# Antibody Fv variants against holo-[acyl-carrier-protein] synthase

The target is holo-[acyl-carrier-protein] synthase from Veillonella.

Target sequence: MKLGIDIIEIERIQKAIERNNAFIERVYTPTEVSYCKGKGKHQYESFAGLYAAKEAFLKALGTGMRYGSWQEIQIDHDELGAPYITISGVFKNIFEQAGYSDVQVSISHCQNIAMAQVILSK

Starting Fv, numbered sequentially along each chain: VH: EVQLVQSGAEVKKPGESLKISCKGSGYTDPSFVIGWVRQMPGKGLEWMGIILTAMNATRYSPSFQGQVTISADKSITTAYLQWSSLKASDTAMYYCARISVKNLKYGFDLWGQGTLVTVSS VL: DIVMTQTPLSSPVTLGQPASISCRSSQSLLNAIDDNFLSWLQQRPGQPPRLLIYEASERDSGVPDRFSGSGAGTDFTLKISRVEAEDVGVYYCMQTRMTPYTFGGGTKVEIK

In silico complex, binder last:
Amino acid sequence: MKLGIDIIEIERIQKAIERNNAFIERVYTPTEVSYCKGKGKHQYESFAGLYAAKEAFLKALGTGMRYGSWQEIQIDHDELGAPYITISGVFKNIFEQAGYSDVQVSISHCQNIAMAQVILSK
Amino acid sequence: EVQLVQSGAEVKKPGESLKISCKGSGYTDPSFVIGWVRQMPGKGLEWMGIILTAMNATRYSPSFQGQVTISADKSITTAYLQWSSLKASDTAMYYCARISVKNLKYGFDLWGQGTLVTVSS
Amino acid sequence: DIVMTQTPLSSPVTLGQPASISCRSSQSLLNAIDDNFLSWLQQRPGQPPRLLIYEASERDSGVPDRFSGSGAGTDFTLKISRVEAEDVGVYYCMQTRMTPYTFGGGTKVEIK
């Protein structure tokens, strides 16, 4: 079992998104962008939550971004709105080669902060 | 103001259990990130683990995984460090420290006074 | 794990003279939005650690301006422009980029 955590200011992510389009296109999948923008005035807390979840996943896996991309880590939501991770590409291969079979994610907001935890289990 | 106050010094024998505490006061938000740090006599600082109380998420240093338990009680803004069976090598100063809830880049910005634990037969 | 290498281990300094402490990380401490996860701590004799510098170069509240931090990514420096008697203690760099969080080995600053 491996655990990763991340905490980020929502405003920090908002400024990164507003500064240039390259950040969104590098970090988020089209599905994730549609989901976050669909939140309207709450879109930036969603963007920040997804960023924190991706960072937490990479921290739990123990790899940097050297071999894969942010878009290989997609945060989806189930029918009740609970987040889950869909892994593809290089990070899927690393995940499976390490013997992991399950990934759990939690995302929370407090004031102007997004927080995430990821648990990898065999 | 905002403070972290740790429980008092402990003198123990090998094999005994121990639970020390770190209470936050002056907080407006009970959610916080608390780390535990060991300093063996005459040695440097070692990070033992962290608890993100908003999510009850814990992460241990590999050196301390399975050796201690970190927990928290949000209702009284208190974090705990616990041993089920102390060893003489656990003799050290133990600090709790807060990471700013805003971002981990702010580091450990608030430190408790330390709890000296002495384990001797 | 990110290894933090701190030099020198001991820095005896004449009162009023400068001190310079290096810290090098085995991996970049930047995230995707250029936050820098390096802190400097001071531990005076018999006291708990105290935050001096966060984000490599930002002084914490109440820290005298004779303390300055610089660097980014993997190479960092803490400078004390004019060492005072109250600056005696051990200084640590610390990374909070990835768990396990890790400290440098410490630099003891003392008046010679």

Every structure and every effect on binding described here is a computational prediction, with nothing measured.

## 1. VL E58K

The first edit reverses a charge in CDR-L2, where VL E58 has no consistent contact with the target. Predicted affinity increases sharply, and this mutant becomes the parent.

The lysine sits near target R12, a like-charge pairing that hardly explains the gain. Around it, though, VL E55 forms a salt bridge with that arginine, and VH Y106 now lies against it and hydrogen-bonds to it. VL I33 gives up its backbone hydrogen bond to the arginine, while VH I50 and VH M55 lose touch with target I5 and S108, respectively. The benefit is probably indirect, coming from this rearrangement.

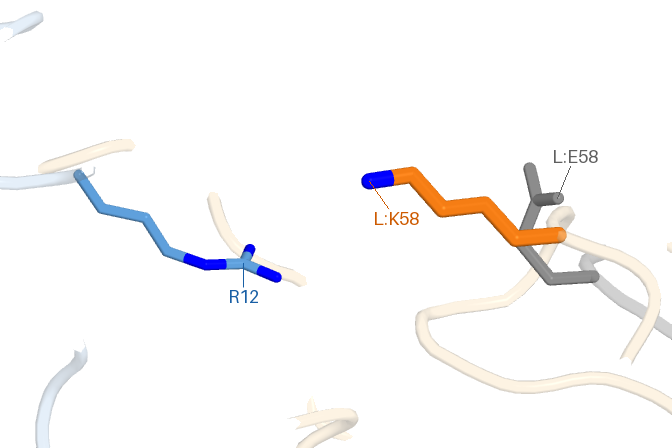
VL E58K beside target R12, with the old side chain in gray, the new one in orange and the target residue in blue. Throughout, dashed lines are the polar contacts of just the one model drawn; only those that persist from model to model count as bonds in the text.

## 2. VH Y106V

In CDR-H3, VH Y106 rests against target I8 and R12 and hydrogen-bonds to the arginine. Replacing it with valine brings a large decrease in predicted affinity, so the tyrosine stays.

The mutant cannot be placed reliably on the target, which leaves no new contacts to interpret. A short, branched side chain presumably supplies neither the ring's broad surface nor the hydroxyl's reach.

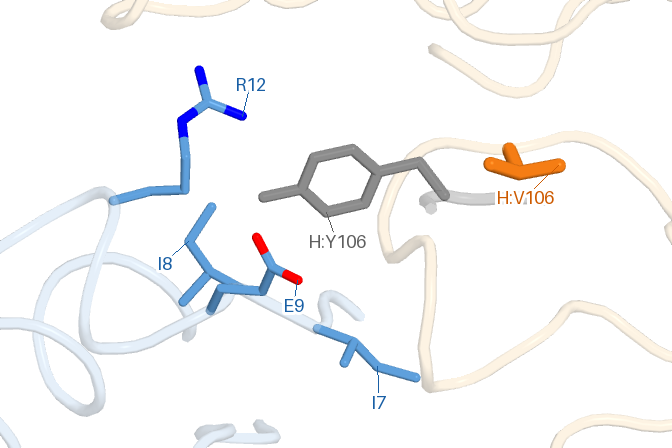
VH Y106V with target I7, I8, E9 and R12.

## 3. VH A57Q

Glutamine replaces VH A57, a CDR-H2 residue that only grazes target Q117. Predicted affinity decreases, and the edit is dropped.

The glutamine makes fuller contact with target Q117, so the contacts alone do not account for the loss. Burying and ordering a long polar side chain here may cost more than it returns.

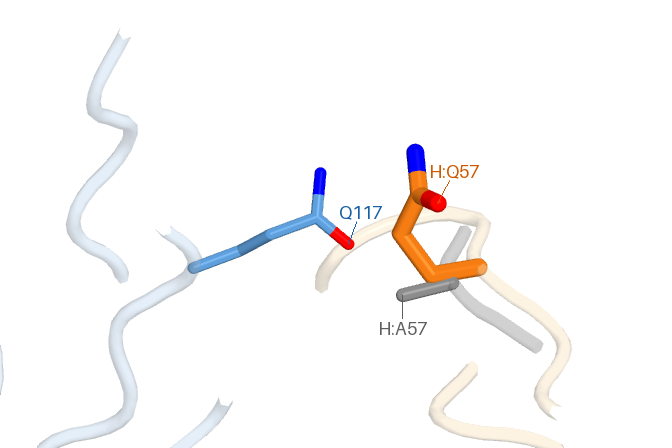
VH A57Q next to target Q117.

## 4. VL A32N

VL A32 in CDR-L1 nestles against target Y51 and W70, with a backbone hydrogen bond to that tyrosine. With asparagine in its place, predicted affinity decreases, and the parent keeps alanine.

Asparagine preserves those contacts and adds a hydrogen bond to target R26. One possible reading is that a methyl group suits this aromatic patch, whereas an amide has to shed water and the extra bond fails to repay that cost.

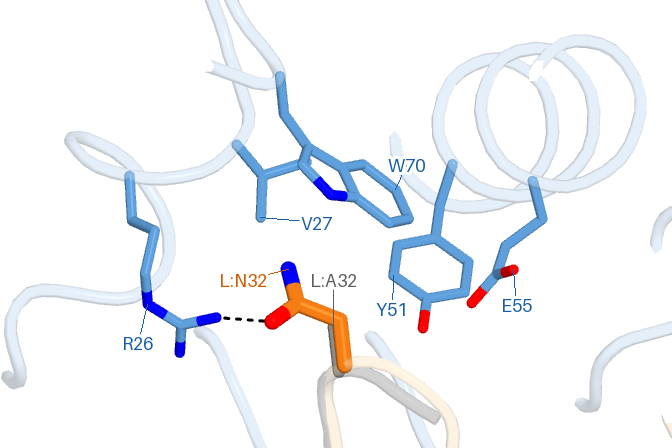
VL A32N among target R26, V27, Y51, E55 and W70.

## 5. VH M55I

This mutant puts isoleucine at VH M55 in CDR-H2, where methionine stretches across target strand residues S106, M115, A116 and Q117. The decrease in predicted affinity is steep, and methionine is retained.

No trustworthy binding geometry emerges for the mutant. Both residues are hydrophobic, so shape is the likely issue: methionine can bend along a sheet, while isoleucine is shorter and branches next to the backbone.

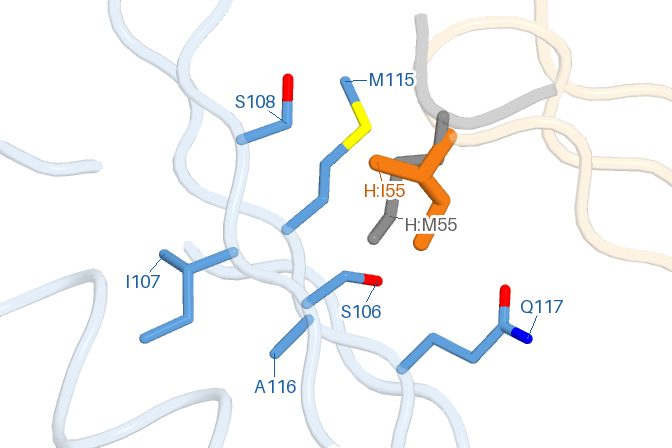
VH M55I with target S106, I107, S108, M115, A116 and Q117.

## 6. VH V101L

VH V101 in CDR-H3 contacts target C110 and I113, and the edit lengthens it to leucine. Predicted affinity increases, making VL E58K + VH V101L the parent.

The leucine only brushes target I7, N112 and I113. Meanwhile VH Y106 loses its contact with target I8, and VL T99 its contact with target I5. These changes offer no clear explanation, though leucine may let the loop settle more comfortably.

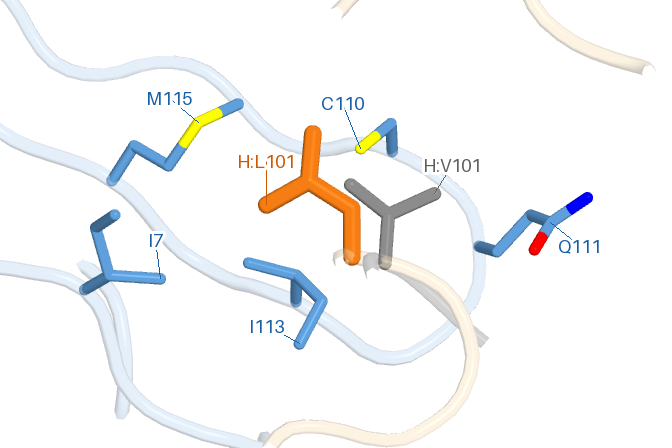
VH V101L with target I7, C110, Q111, I113 and M115.

## 7. VL I33L

Leucine takes the place of its isomer VL I33, a CDR-L1 residue lying against target helix residues R12, I13 and F23. Predicted affinity is essentially unchanged, and the parent keeps isoleucine.

Leucine holds the same partners and also reaches target A16 and Y51. The patch seems to accept either aliphatic shape, with no evident reward for the wider footprint.

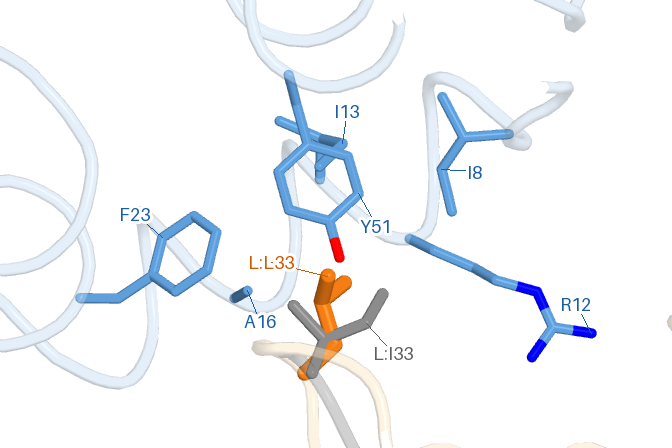
VL I33L among target I8, R12, I13, A16, F23 and Y51.

## 8. VL D35I

VL D35, also in CDR-L1, leans on target R12 and forms a salt bridge with it. Isoleucine removes that charge. The result is an increase in predicted affinity, and the edit joins the parent.

Isoleucine still lies against target R12. VH Y106 shifts from the arginine to target I8 and hydrogen-bonds to both the backbone and side chain of target E9, while VH L104 loses a backbone hydrogen bond to the arginine. With VL E55 already offering a countercharge, a nonpolar neighbor may suit the arginine better than another acid. The tyrosine's new bonds may contribute as well.

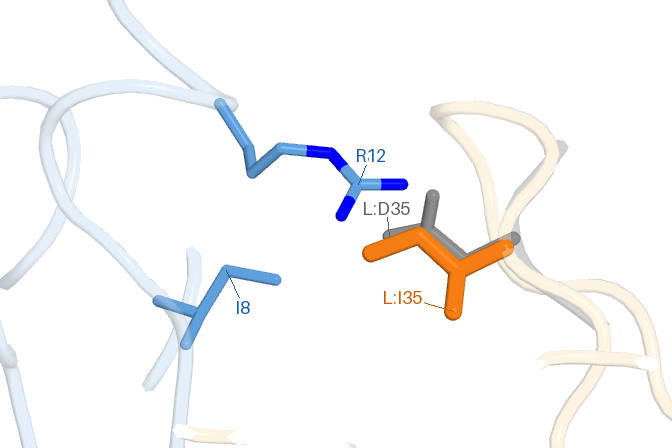
VL D35I beside target I8 and R12.

## 9. VH Y106K

VH Y106 now sits against target I8 and E9, hydrogen-bonded to the glutamate's backbone and side chain. When lysine replaces it, predicted affinity decreases greatly, and the edit is discarded.

Although lysine could in principle pair with target E9, it finds no lasting partner. VH L101 and VL M98 gain contacts with target I113 and G62, respectively, but VL R97 loses its backbone hydrogen bond to target K59. A flexible charged chain apparently cannot stand in for a rigid ring with a well-placed hydroxyl.

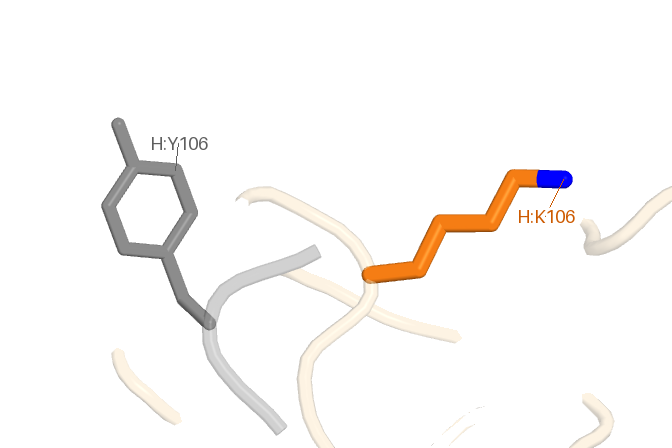
VH Y106K, with the old binder superimposed on the new pose and no target residue near enough to draw.

## 10. VH K102E

This charge reversal falls on VH K102 in CDR-H3, which has only a glancing contact with target Q111. Predicted affinity holds about level, so the parent stands.

Glutamate touches the same glutamine just as lightly. The position is probably too peripheral for the sign of its charge to matter much.

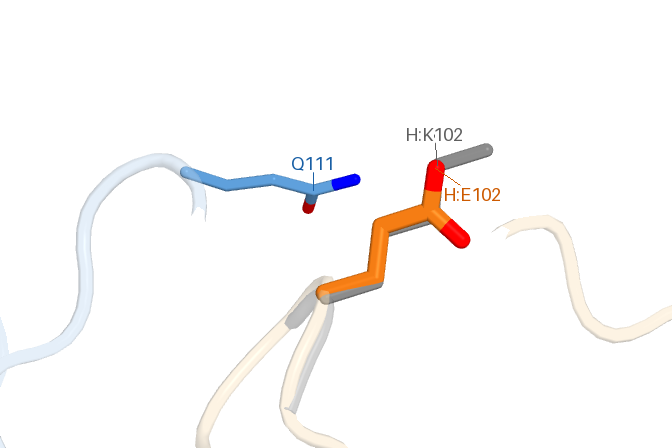
VH K102E near target Q111.

## 11. VH Y106F

Phenylalanine keeps the ring that VH Y106 sets against target I8 and E9, but lacks the hydroxyl available for bonding to the glutamate. Predicted affinity decreases, and tyrosine remains in the parent.

The ring now merely skims target I7, I8 and R12. Elsewhere, VH L52 gains contact with target M115 and VL N31 hydrogen-bonds to target Y51, while VL R97 parts from target K59. The loss is milder than with valine or lysine, suggesting that the ring has value of its own and that the hydroxyl holds it in place.

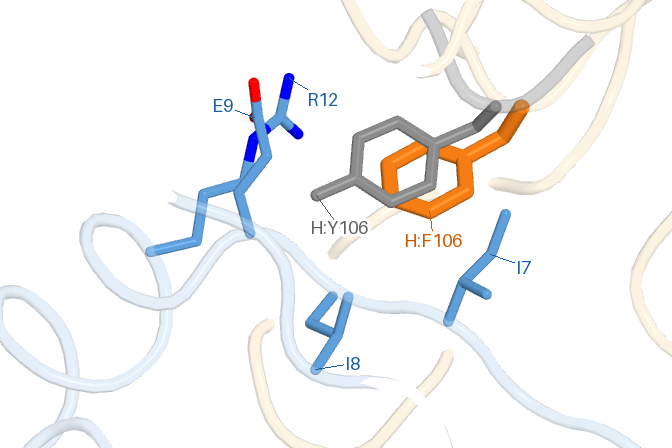
VH Y106F with target I7, I8, E9 and R12.

## 12. VH A57S

Serine adds a hydroxyl to VH A57, which in this parent lightly touches target I5 and Q117. There is no appreciable change in predicted affinity, and the edit is not carried forward.

The serine hydrogen-bonds to target Q117, perhaps just trading a bond to water for one to protein. Taken with the glutamine mutant, this suggests that small size matters more here than polarity.

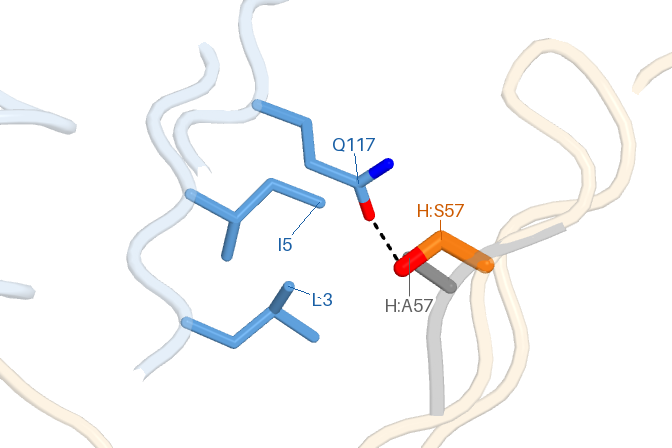
VH A57S with target L3, I5 and Q117.

## 13. VH D29S

In CDR-H1, serine replaces VH D29, which is in marginal contact with target C110 and Q111. Predicted affinity stays much the same, and the parent keeps aspartate.

Serine makes no persistent contact with the target, so the aspartate's light touch and its charge probably contribute little.

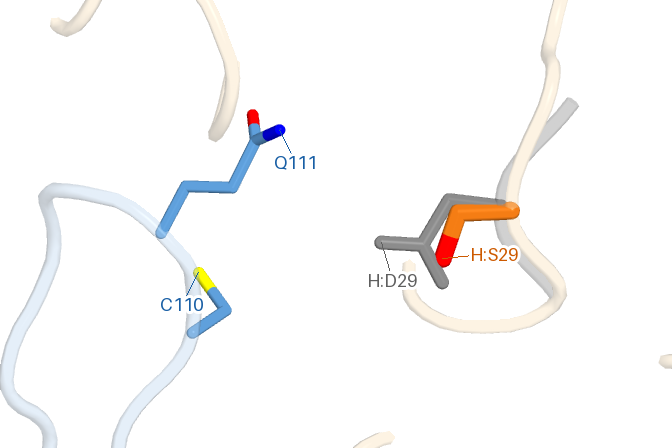
VH D29S near target C110 and Q111.

## 14. VL E55L

VL E55 in CDR-L2 forms a salt bridge with target R12, and this mutant swaps it for leucine. Predicted affinity decreases substantially, so glutamate is kept.

Leucine scarcely reaches the arginine. VH Y106 also loses its hydrogen bond to the target E9 side chain, VH L104 leaves target I8, and VH L52 trades target I5 for M115. Unlike VL D35I, this edit removes the binder's only remaining salt bridge to target R12, which plausibly unsettles the neighboring CDR-H3 contacts too.

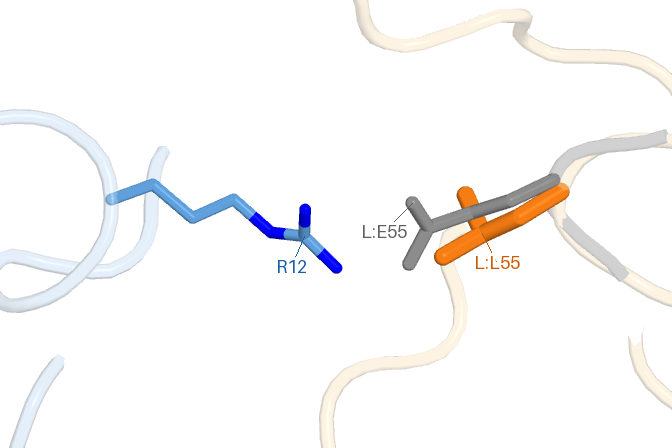
VL E55L beside target R12.

## The best design and what the target favors

The best design in the series is VL E58K + VH V101L + VL D35I. Its predicted affinity is far higher than that of the starting Fv, and its interface is modelled with confidence.

Final sequence: VH: EVQLVQSGAEVKKPGESLKISCKGSGYTDPSFVIGWVRQMPGKGLEWMGIILTAMNATRYSPSFQGQVTISADKSITTAYLQWSSLKASDTAMYYCARISLKNLKYGFDLWGQGTLVTVSS VL: DIVMTQTPLSSPVTLGQPASISCRSSQSLLNAIDINFLSWLQQRPGQPPRLLIYEASKRDSGVPDRFSGSGAGTDFTLKISRVEAEDVGVYYCMQTRMTPYTFGGGTKVEIK

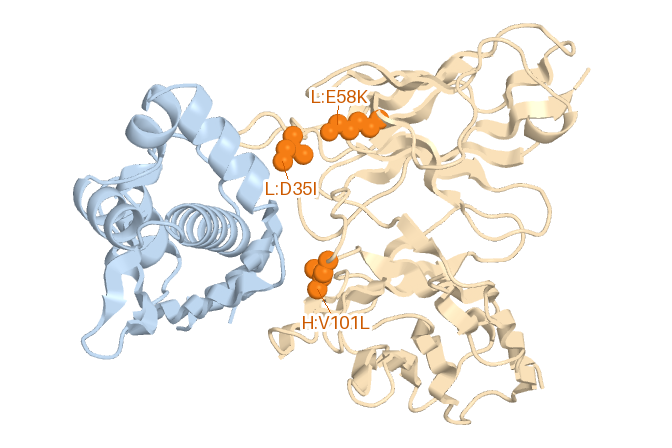
The whole final complex, with the target in pale blue, the binder in pale orange and the side chains that differ from the start as orange spheres.

The predictions favor hydrophobic cover over the target's strands, provided by VH L52, A54, M55 and L104, with flexible methionine much preferred to isoleucine at VH 55. At VH 106 they favor tyrosine, whose ring and hydroxyl engage target I8 and E9. Around target R12, the preferred combination is an acid at VL 55 and a nonpolar isoleucine at VL 35. Lysine at VL 58 and leucine at VH 101 are also favored, though their own contacts do not show why.

On the target's helices, the predictions favor a small alanine at VL 32 and accept isoleucine or leucine at VL 33. VL R97 pairs with target E55 and VL M98 rests on target K59, but neither is varied here. VH 29 and VH 102 tolerate the edits tried. The changes to avoid are larger amide side chains at VH 57 or VL 32, branching near the backbone at VH 55, and loss of the VH 106 tyrosine or the VL 55 charge.